# Design review: a nanobody against ribosomal protein uS8

The target was uS8, a protein of the small ribosomal subunit, from the Microgenomates group. The site lay mostly on its beta strands, with adjoining loops and part of a helix. All structures and binding effects described here were computed, and none was measured in an experiment.

Target sequence, possibly one domain of the protein: MFVVWQTTRVHPPFWRMPVVFPRTCCKRRTAGSDESEFLKGDMTDTIADMITRLRNGYAAHKTTVDMPHSKQKEAIGRLLEKEQYIEKLEVTGEGVEKALVLSLKYTEKRPVLTGIVRLSKPGLRKYSPANRIPRSLGGYGLTIVSTSMGIMSDKEAKKKGVGGELLCSVW

Starting nanobody, 114 residues: QVQLVESGGGLVQAEGSLRLSCLVSGDVDDLSLMGWYRQAPGKQREFVARIYQYGETNYADSVRGRFTISKDNSKKTLYLQMGSLQPEDTAVYYCRLYYGGDYWGQGTQVTVSS

Structure prediction before any mutation:
Amino acid sequence: MFVVWQTTRVHPPFWRMPVVFPRTCCKRRTAGSDESEFLKGDMTDTIADMITRLRNGYAAHKTTVDMPHSKQKEAIGRLLEKEQYIEKLEVTGEGVEKALVLSLKYTEKRPVLTGIVRLSKPGLRKYSPANRIPRSLGGYGLTIVSTSMGIMSDKEAKKKGVGGELLCSVW
Amino acid sequence: QVQLVESGGGLVQAEGSLRLSCLVSGDVDDLSLMGWYRQAPGKQREFVARIYQYGETNYADSVRGRFTISKDNSKKTLYLQMGSLQPEDTAVYYCRLYYGGDYWGQGTQVTVSS
């Protein structure tokens, strides 16, 4: 016989209680006008957008993928270029019109980048110390980490002894 | 060799509308990063609007809400629908394509009279 439930709710050992929380979020509602469904969440996760464009571009065998510029996306793209998952990253335009163009890499007509997933999300951040950064594909892939020393690979972060926010996993 | 040819410019009254087109010819398999720029007399060329590979758009603050960029991949054509035109929109408008390098059209004149 075994017990799998635990407490808690309401009654303090002796005193009284409060109730807890919630919060939570959601609601419902309303959305009053043009909410434009999900306009908020999708607009704030530009890294997830970059990942989607990369996956779609490779699935359609595109030569290049473009997207609006951001410092995080540029840093991720330069790391993908360094690790040979893409042919090159180019920044074009100036100021607010800057854009990124990523040239996709294929070997024998097959994408070099076979998978990429978002790890930390704006609503649920994921962090790791240097010695616990998850390995992508058992160490043959790449985990991209945002650290105080910049965006870098899991291997580089471990070598430098820094942890950080886990952005995405690539293989 | 890729060429861009703009058309649709001309003279229009203030508050009027005009639609520019940019035909892309040559060996281009996708209208990826394209945009419109303009150069008024005595001024530097400035950004007007951009459209990305998957259809997202970005506009200069001075034209936001009045201009709409769009494209038709099957016709290899980029468009700029200009509404509520004002004299300060008078300029030569240039089409730009980034496809392994920068390509620019020759420009089309837009003149807005008051």

Numbering is sequential along each chain and follows no antibody scheme. The target's strands supplied T64 through P68, E90, T92, A99 and V101, its loops K62, T63, V96 and E97, and its helix R53. Below, residues are the binder's unless assigned to the target. Each candidate was made from the best design so far, called the reference, and compared with it.

## CDR2 and CDR3 at the target's glutamates

The first candidate carried R50Q in CDR2, where arginine lay against target E97 and hydrogen-bonded to its backbone. It came out far ahead in the prediction and became the reference. Glutamine made the same contacts, so these did not explain the gain. A shorter, neutral side chain may have supplied the bond without bringing a positive charge near target K98.

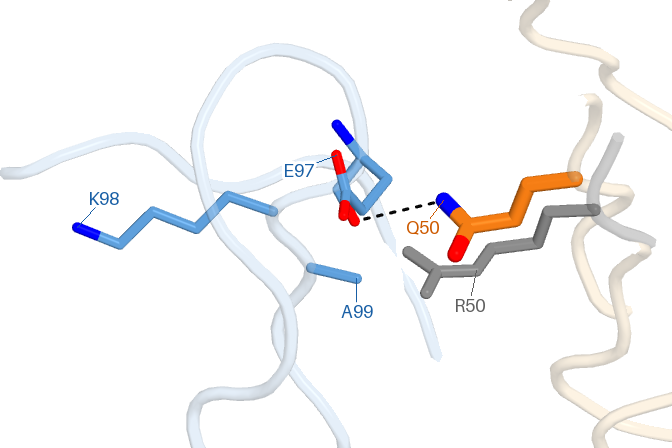
R50Q beside target E97, K98 and A99, with the old side chain gray, the new one orange and target residues blue. Here and below, any dashes link polar atoms that lie close in one sampled model; a bond that most other predictions lack is treated as absent in the text.

Y98L replaced a CDR3 tyrosine that hydrogen-bonded to target E90 and rested on target E90, T92 and V101. The prediction put this candidate behind. Leucine still reached target T92 and V101 but lost E90, and new contacts from binder D30, L33 and Y99 did not compensate. Tyrosine probably suited this spot because its ring covered the strand surface while its hydroxyl reached the carboxylate.

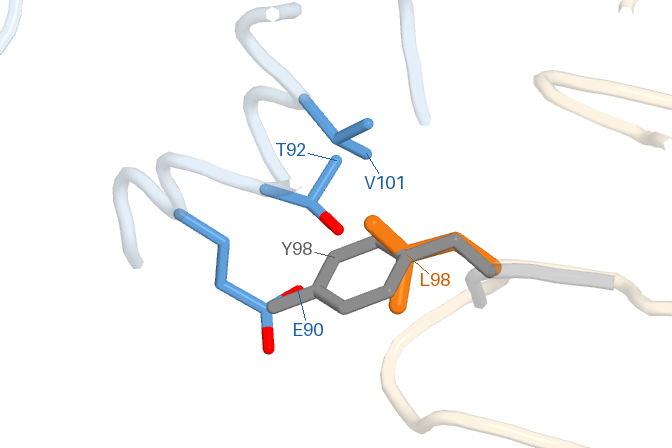
Y98L near target E90, T92 and V101, with the old binder laid onto the new pose.

## The CDR loops along the strand and helix

Y52S and Q53H were tried together in CDR2. Y52 had covered target D66, M67, P68 and A99, while Q53 hydrogen-bonded to the backbone of target T64 and, through its own backbone, to target D66. The pair fell far behind in the prediction, and the binder could not be placed reliably. Losing the ring's broad contact was a plausible cause, but the histidine may also have contributed.

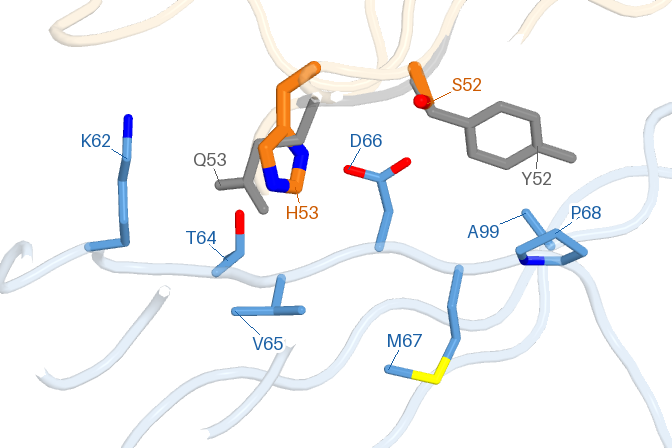
Y52S and Q53H with target K62, T64 through P68, and A99.

The next candidate combined Q50R with Y54D, changing the glutamine bonded to the backbone of target E97 and a CDR2 tyrosine leaning on target R53. It came out behind in the prediction. This happened although R50 formed a salt bridge with target E97 and D54 formed one with target R53. Binder D29 lost a hydrogen bond to target T63, and Y98 lost contact with target T92. The new charge pairs may not have repaid the cost of shedding water.

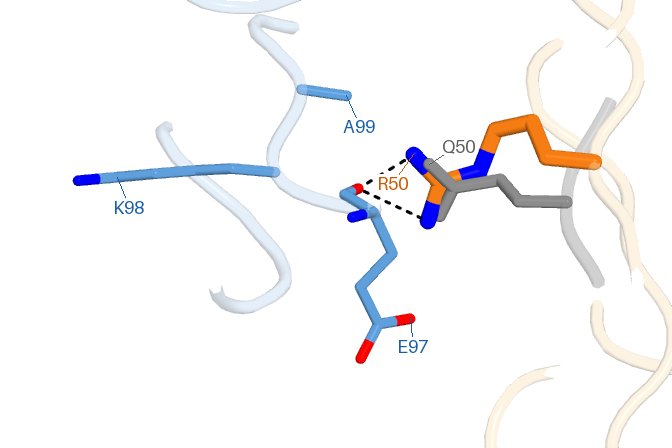
Q50R beside target E97, K98 and A99.

In CDR1, D29T and L33W altered an aspartate hydrogen-bonded to target T63 and a leucine whose backbone bonded to target D66. The prediction left this candidate far behind, with no dependable pose. Tryptophan may have been too bulky where the binder's backbone approached the target so closely, though its effect was not separated from that of D29T.

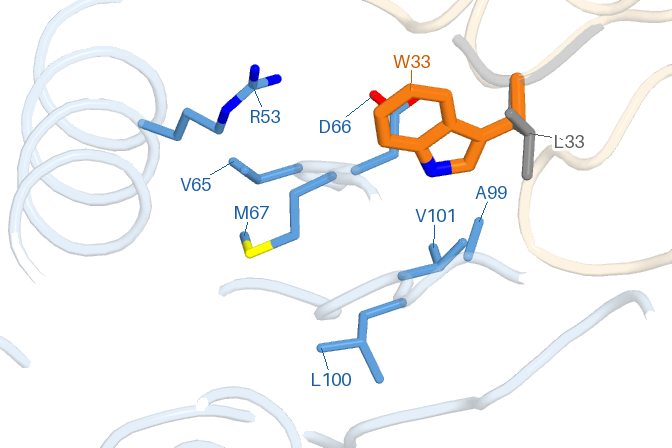
L33W laid onto the earlier design's pose, near target residues including D66, M67, A99 and V101.

D29S was then paired with Q50R. D29 had bonded to both the side chain and backbone of target T63, and Q50 to the backbone of target E97. Together the mutations came out far behind in the prediction. Serine kept only the side-chain bond, and although arginine held on to target E97, binder F47 and N58 lost their contacts with target V96. A looser fit at both target loops may have been responsible.

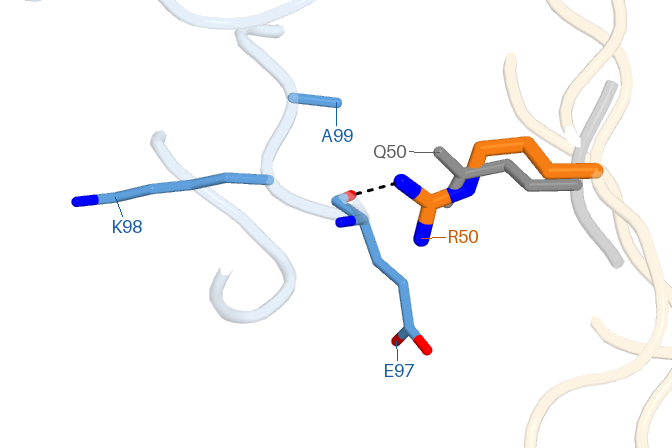
Q50R with target E97, K98 and A99 alongside.

G100Y put a ring on a CDR3 glycine that had no consistent contact with the target. This candidate landed far behind in the prediction. No reliable pose emerged, so contacts offered no explanation. The loop may have needed glycine's backbone freedom, or lacked room for tyrosine.

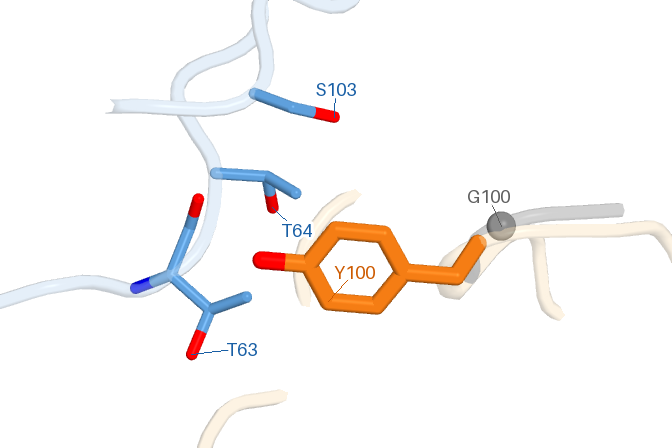
G100Y laid onto the earlier design's pose, near target T63, T64 and S103.

Y52L and Y54L exchanged the CDR2 tyrosines lying on the target's D66–P68 stretch and A99, and on target R53, respectively. The candidate came out about level in the prediction and was not kept. L52 retained the stretch but lost target A99, L54 still met target R53, and Y99 picked up target T63. Neither position appeared to require an aromatic ring.

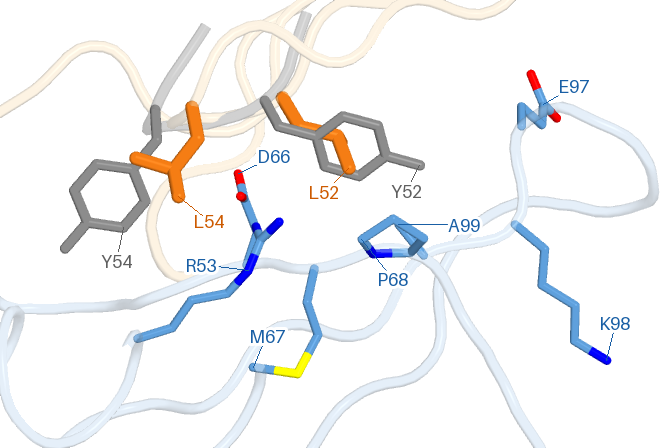
Y52L and Y54L among target R53, D66 through P68, and E97 through A99.

Q50I and R96H changed two hydrogen-bond donors, the first bonded to the backbone of target E97 and the second, in CDR3, to target T92. In the prediction they came out far behind. Isoleucine touched target E97 without bonding, and histidine made no lasting contact. L33 also lost its backbone bond to target D66, although Y52 and Q53 gained bonds to the target backbone. The lost polar contacts probably mattered, but neither mutation could be blamed alone.

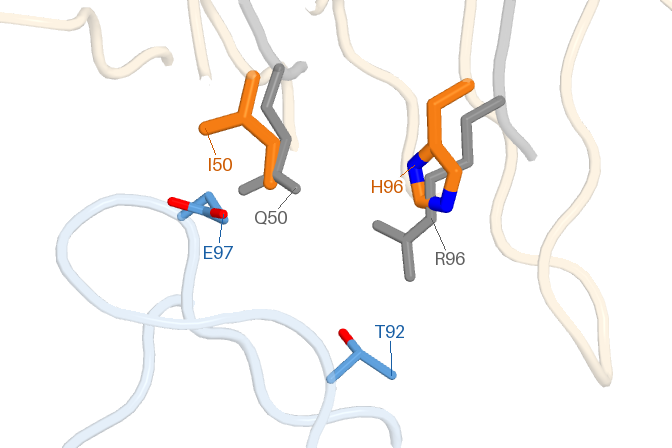
Q50I and R96H with target T92 and E97.

## Around target R53, K62 and P68

Y52F removed the hydroxyl from the ring on target D66, M67, P68 and A99, while E56D shortened the CDR2 acid paired with target R53. This candidate came out ahead in the prediction and became the reference. Both positions kept their contacts, and Y54 now also touched target N56 and bonded to the backbone of target G57. The shorter acid may have drawn CDR2 closer to the helix.

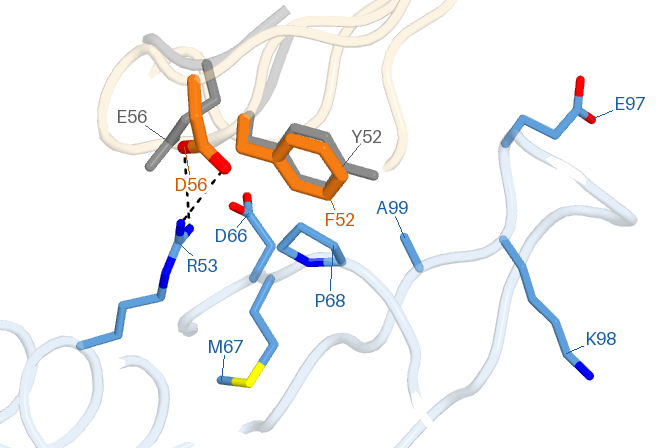
Y52F and E56D near target R53, D66 through P68, and E97 through A99.

D30F and Y54A followed. D30 in CDR1 had formed a salt bridge with target K62, and Y54 had contacted target R53, N56 and G57. The prediction placed the pair ahead, and both were carried into the new reference. F30 lay against target K62, while A54 only grazed target R53. A ring along lysine's hydrocarbon stem may have been worth more than an exposed salt bridge, though the two mutations' shares were unresolved.

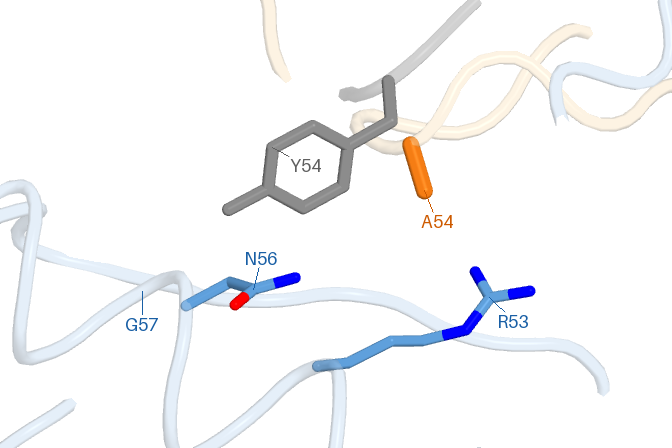
Y54A beside target R53, N56 and G57.

F30D and Q50R restored two starting residues, replacing the ring on target K62 and the glutamine at target E97. The result fell behind in the prediction. D30 regained its salt bridge and R50 bonded to the backbones of target V96, E97 and K98, but N58 lost its bond to target V96. Arginine may have competed with N58 for that loop, and losing the ring may have added to the cost.

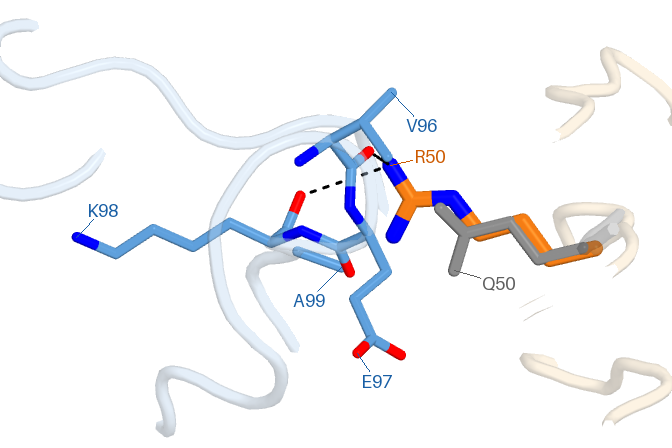
Q50R against target V96, E97, K98 and A99.

F52A and Y99M replaced the ring covering target D66, M67, P68 and A99 and a CDR3 tyrosine that just brushed target T63. This candidate came out behind in the prediction. Alanine made only faint contact with target R53 and D66, and methionine found no regular partner, although N58 gained contact with target V96. Uncovering the patch under position 52 seemed the likelier cause.

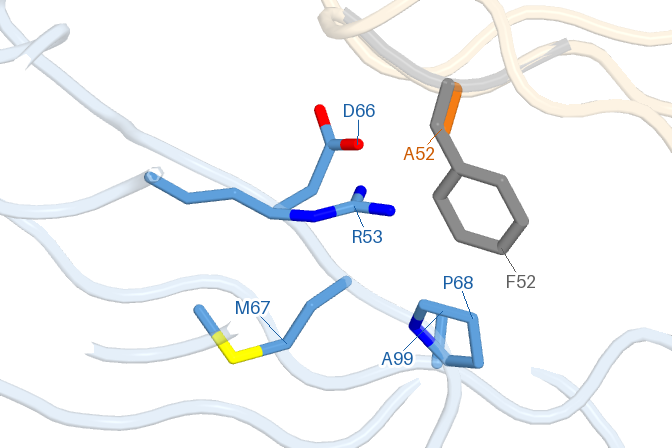
F52A with target R53, D66, M67, P68 and A99.

## CDR2 between target V96 and R53

N58H changed a CDR2 asparagine hydrogen-bonded to the backbone of target V96. The prediction had it roughly even with the reference, so asparagine stayed. Histidine preserved the bond and also touched target P68, an addition that apparently brought little.

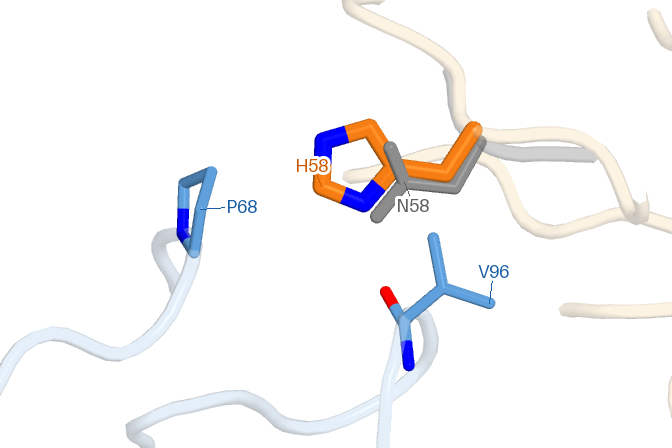
N58H with target P68 and V96.

F30D came with D56E, altering the ring on target K62 and the aspartate paired with target R53. The two came out behind in the prediction. Both acids formed salt bridges with those partners, and D29 and S32 gained hydrogen bonds to target T63 and T64, so the contacts did not readily explain the loss. The ring, the shorter acid or both presumably fitted better.

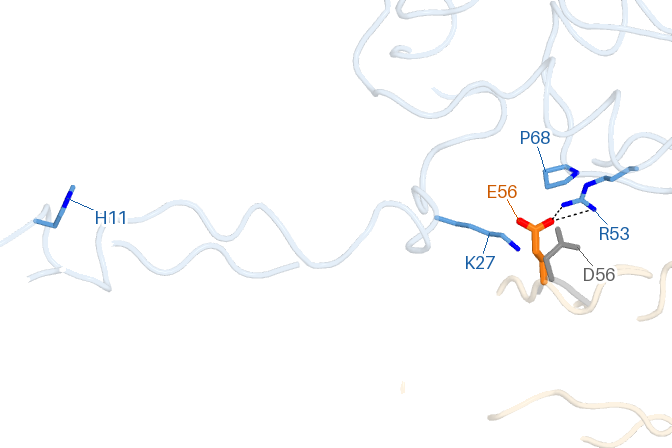
D56E near target H11, K27, R53 and P68.

F52Y returned the hydroxyl to the ring over target D66, M67, P68 and A99. It ran about level in the prediction, and phenylalanine was retained. The pose shifted, with tyrosine keeping all those contacts except target A99. The hydroxyl thus seemed unimportant, hinting that E56D had driven the earlier gain it shared with Y52F, although the surrounding sequence now differed.

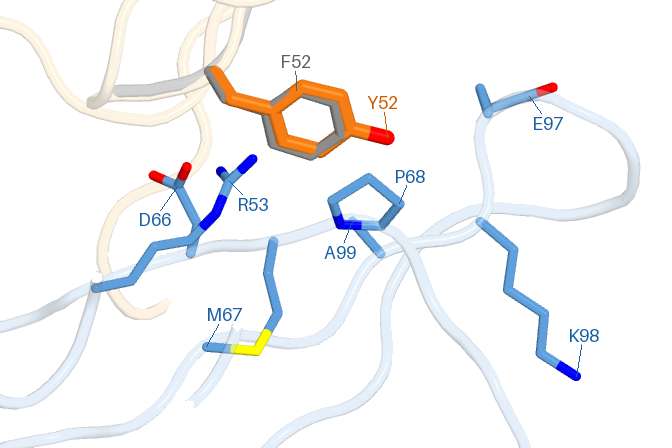
F52Y near target R53, D66 through P68, and E97 through A99, with the old binder laid onto the new pose.

Y59K replaced a CDR2 tyrosine that only skimmed target V96. The prediction was essentially unchanged, and the reference stood. Lysine made the same marginal contact, suggesting a position at the edge of the interface.

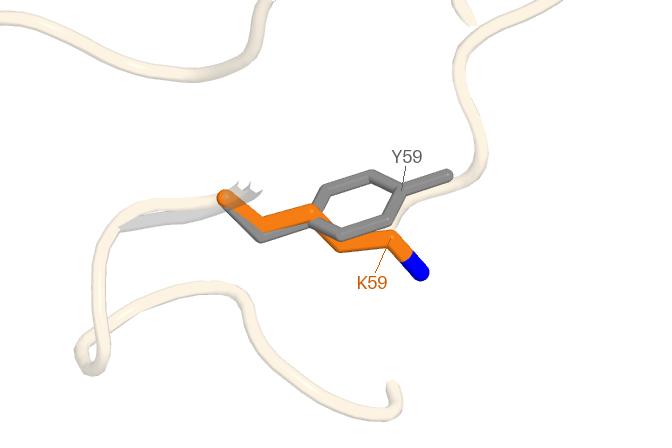
Y59K with the old binder laid onto the new pose and no target residue close enough to draw.

D56G and Y59F changed the aspartate paired with target R53 and that same tyrosine near target V96. The candidate came out behind in the prediction. Neither new residue held a contact with the target. Since position 59 had tolerated lysine, the lost salt bridge or glycine's added flexibility was the more likely cause.

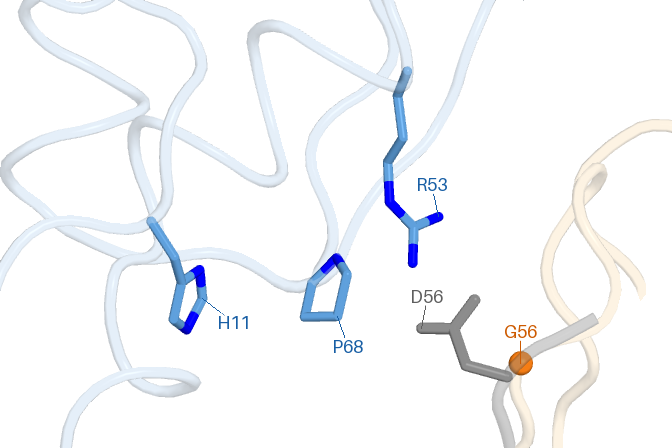
D56G near target H11, R53 and P68.

## The whole interface

The best design carried D30F, R50Q, Y52F, Y54A and E56D. It came out far ahead of the starting nanobody in the prediction, with a confidently modelled interface.

Its sequence: QVQLVESGGGLVQAEGSLRLSCLVSGDVDFLSLMGWYRQAPGKQREFVAQIFQAGDTNYADSVRGRFTISKDNSKKTLYLQMGSLQPEDTAVYYCRLYYGGDYWGQGTQVTVSS

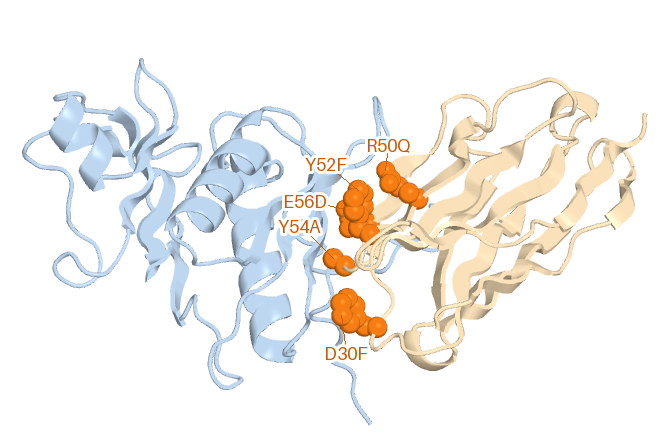
The final complex, with the target pale blue, the binder pale orange and side chains that differ from the start as orange spheres.

The predictions favored neutral glutamine at binder position 50, bonded to the backbone of target E97, which was the only gain traced to a single mutation. They also favored a large nonpolar or aromatic side chain at 52 over target D66–P68, and tyrosine at 98 reaching target E90. Paired mutations supported a short acid at 56 for target R53, phenylalanine at 30 along target K62, and arginine at 96 for target T92. Position 58 accepted asparagine or histidine as a donor to the backbone of target V96, while 54 and 59 appeared tolerant.

The modelled interface also rested on backbone bonds from L33 and Q53 to target D66, and on framework residues Y37 and F47 at target E97, which were never varied. The predictions disfavored tyrosine in place of G100, along with candidates carrying arginine or isoleucine at 50, a small residue at 52 or tryptophan at 33. Overall, they favored covering the strand surface and keeping the established hydrogen bonds over adding new salt bridges.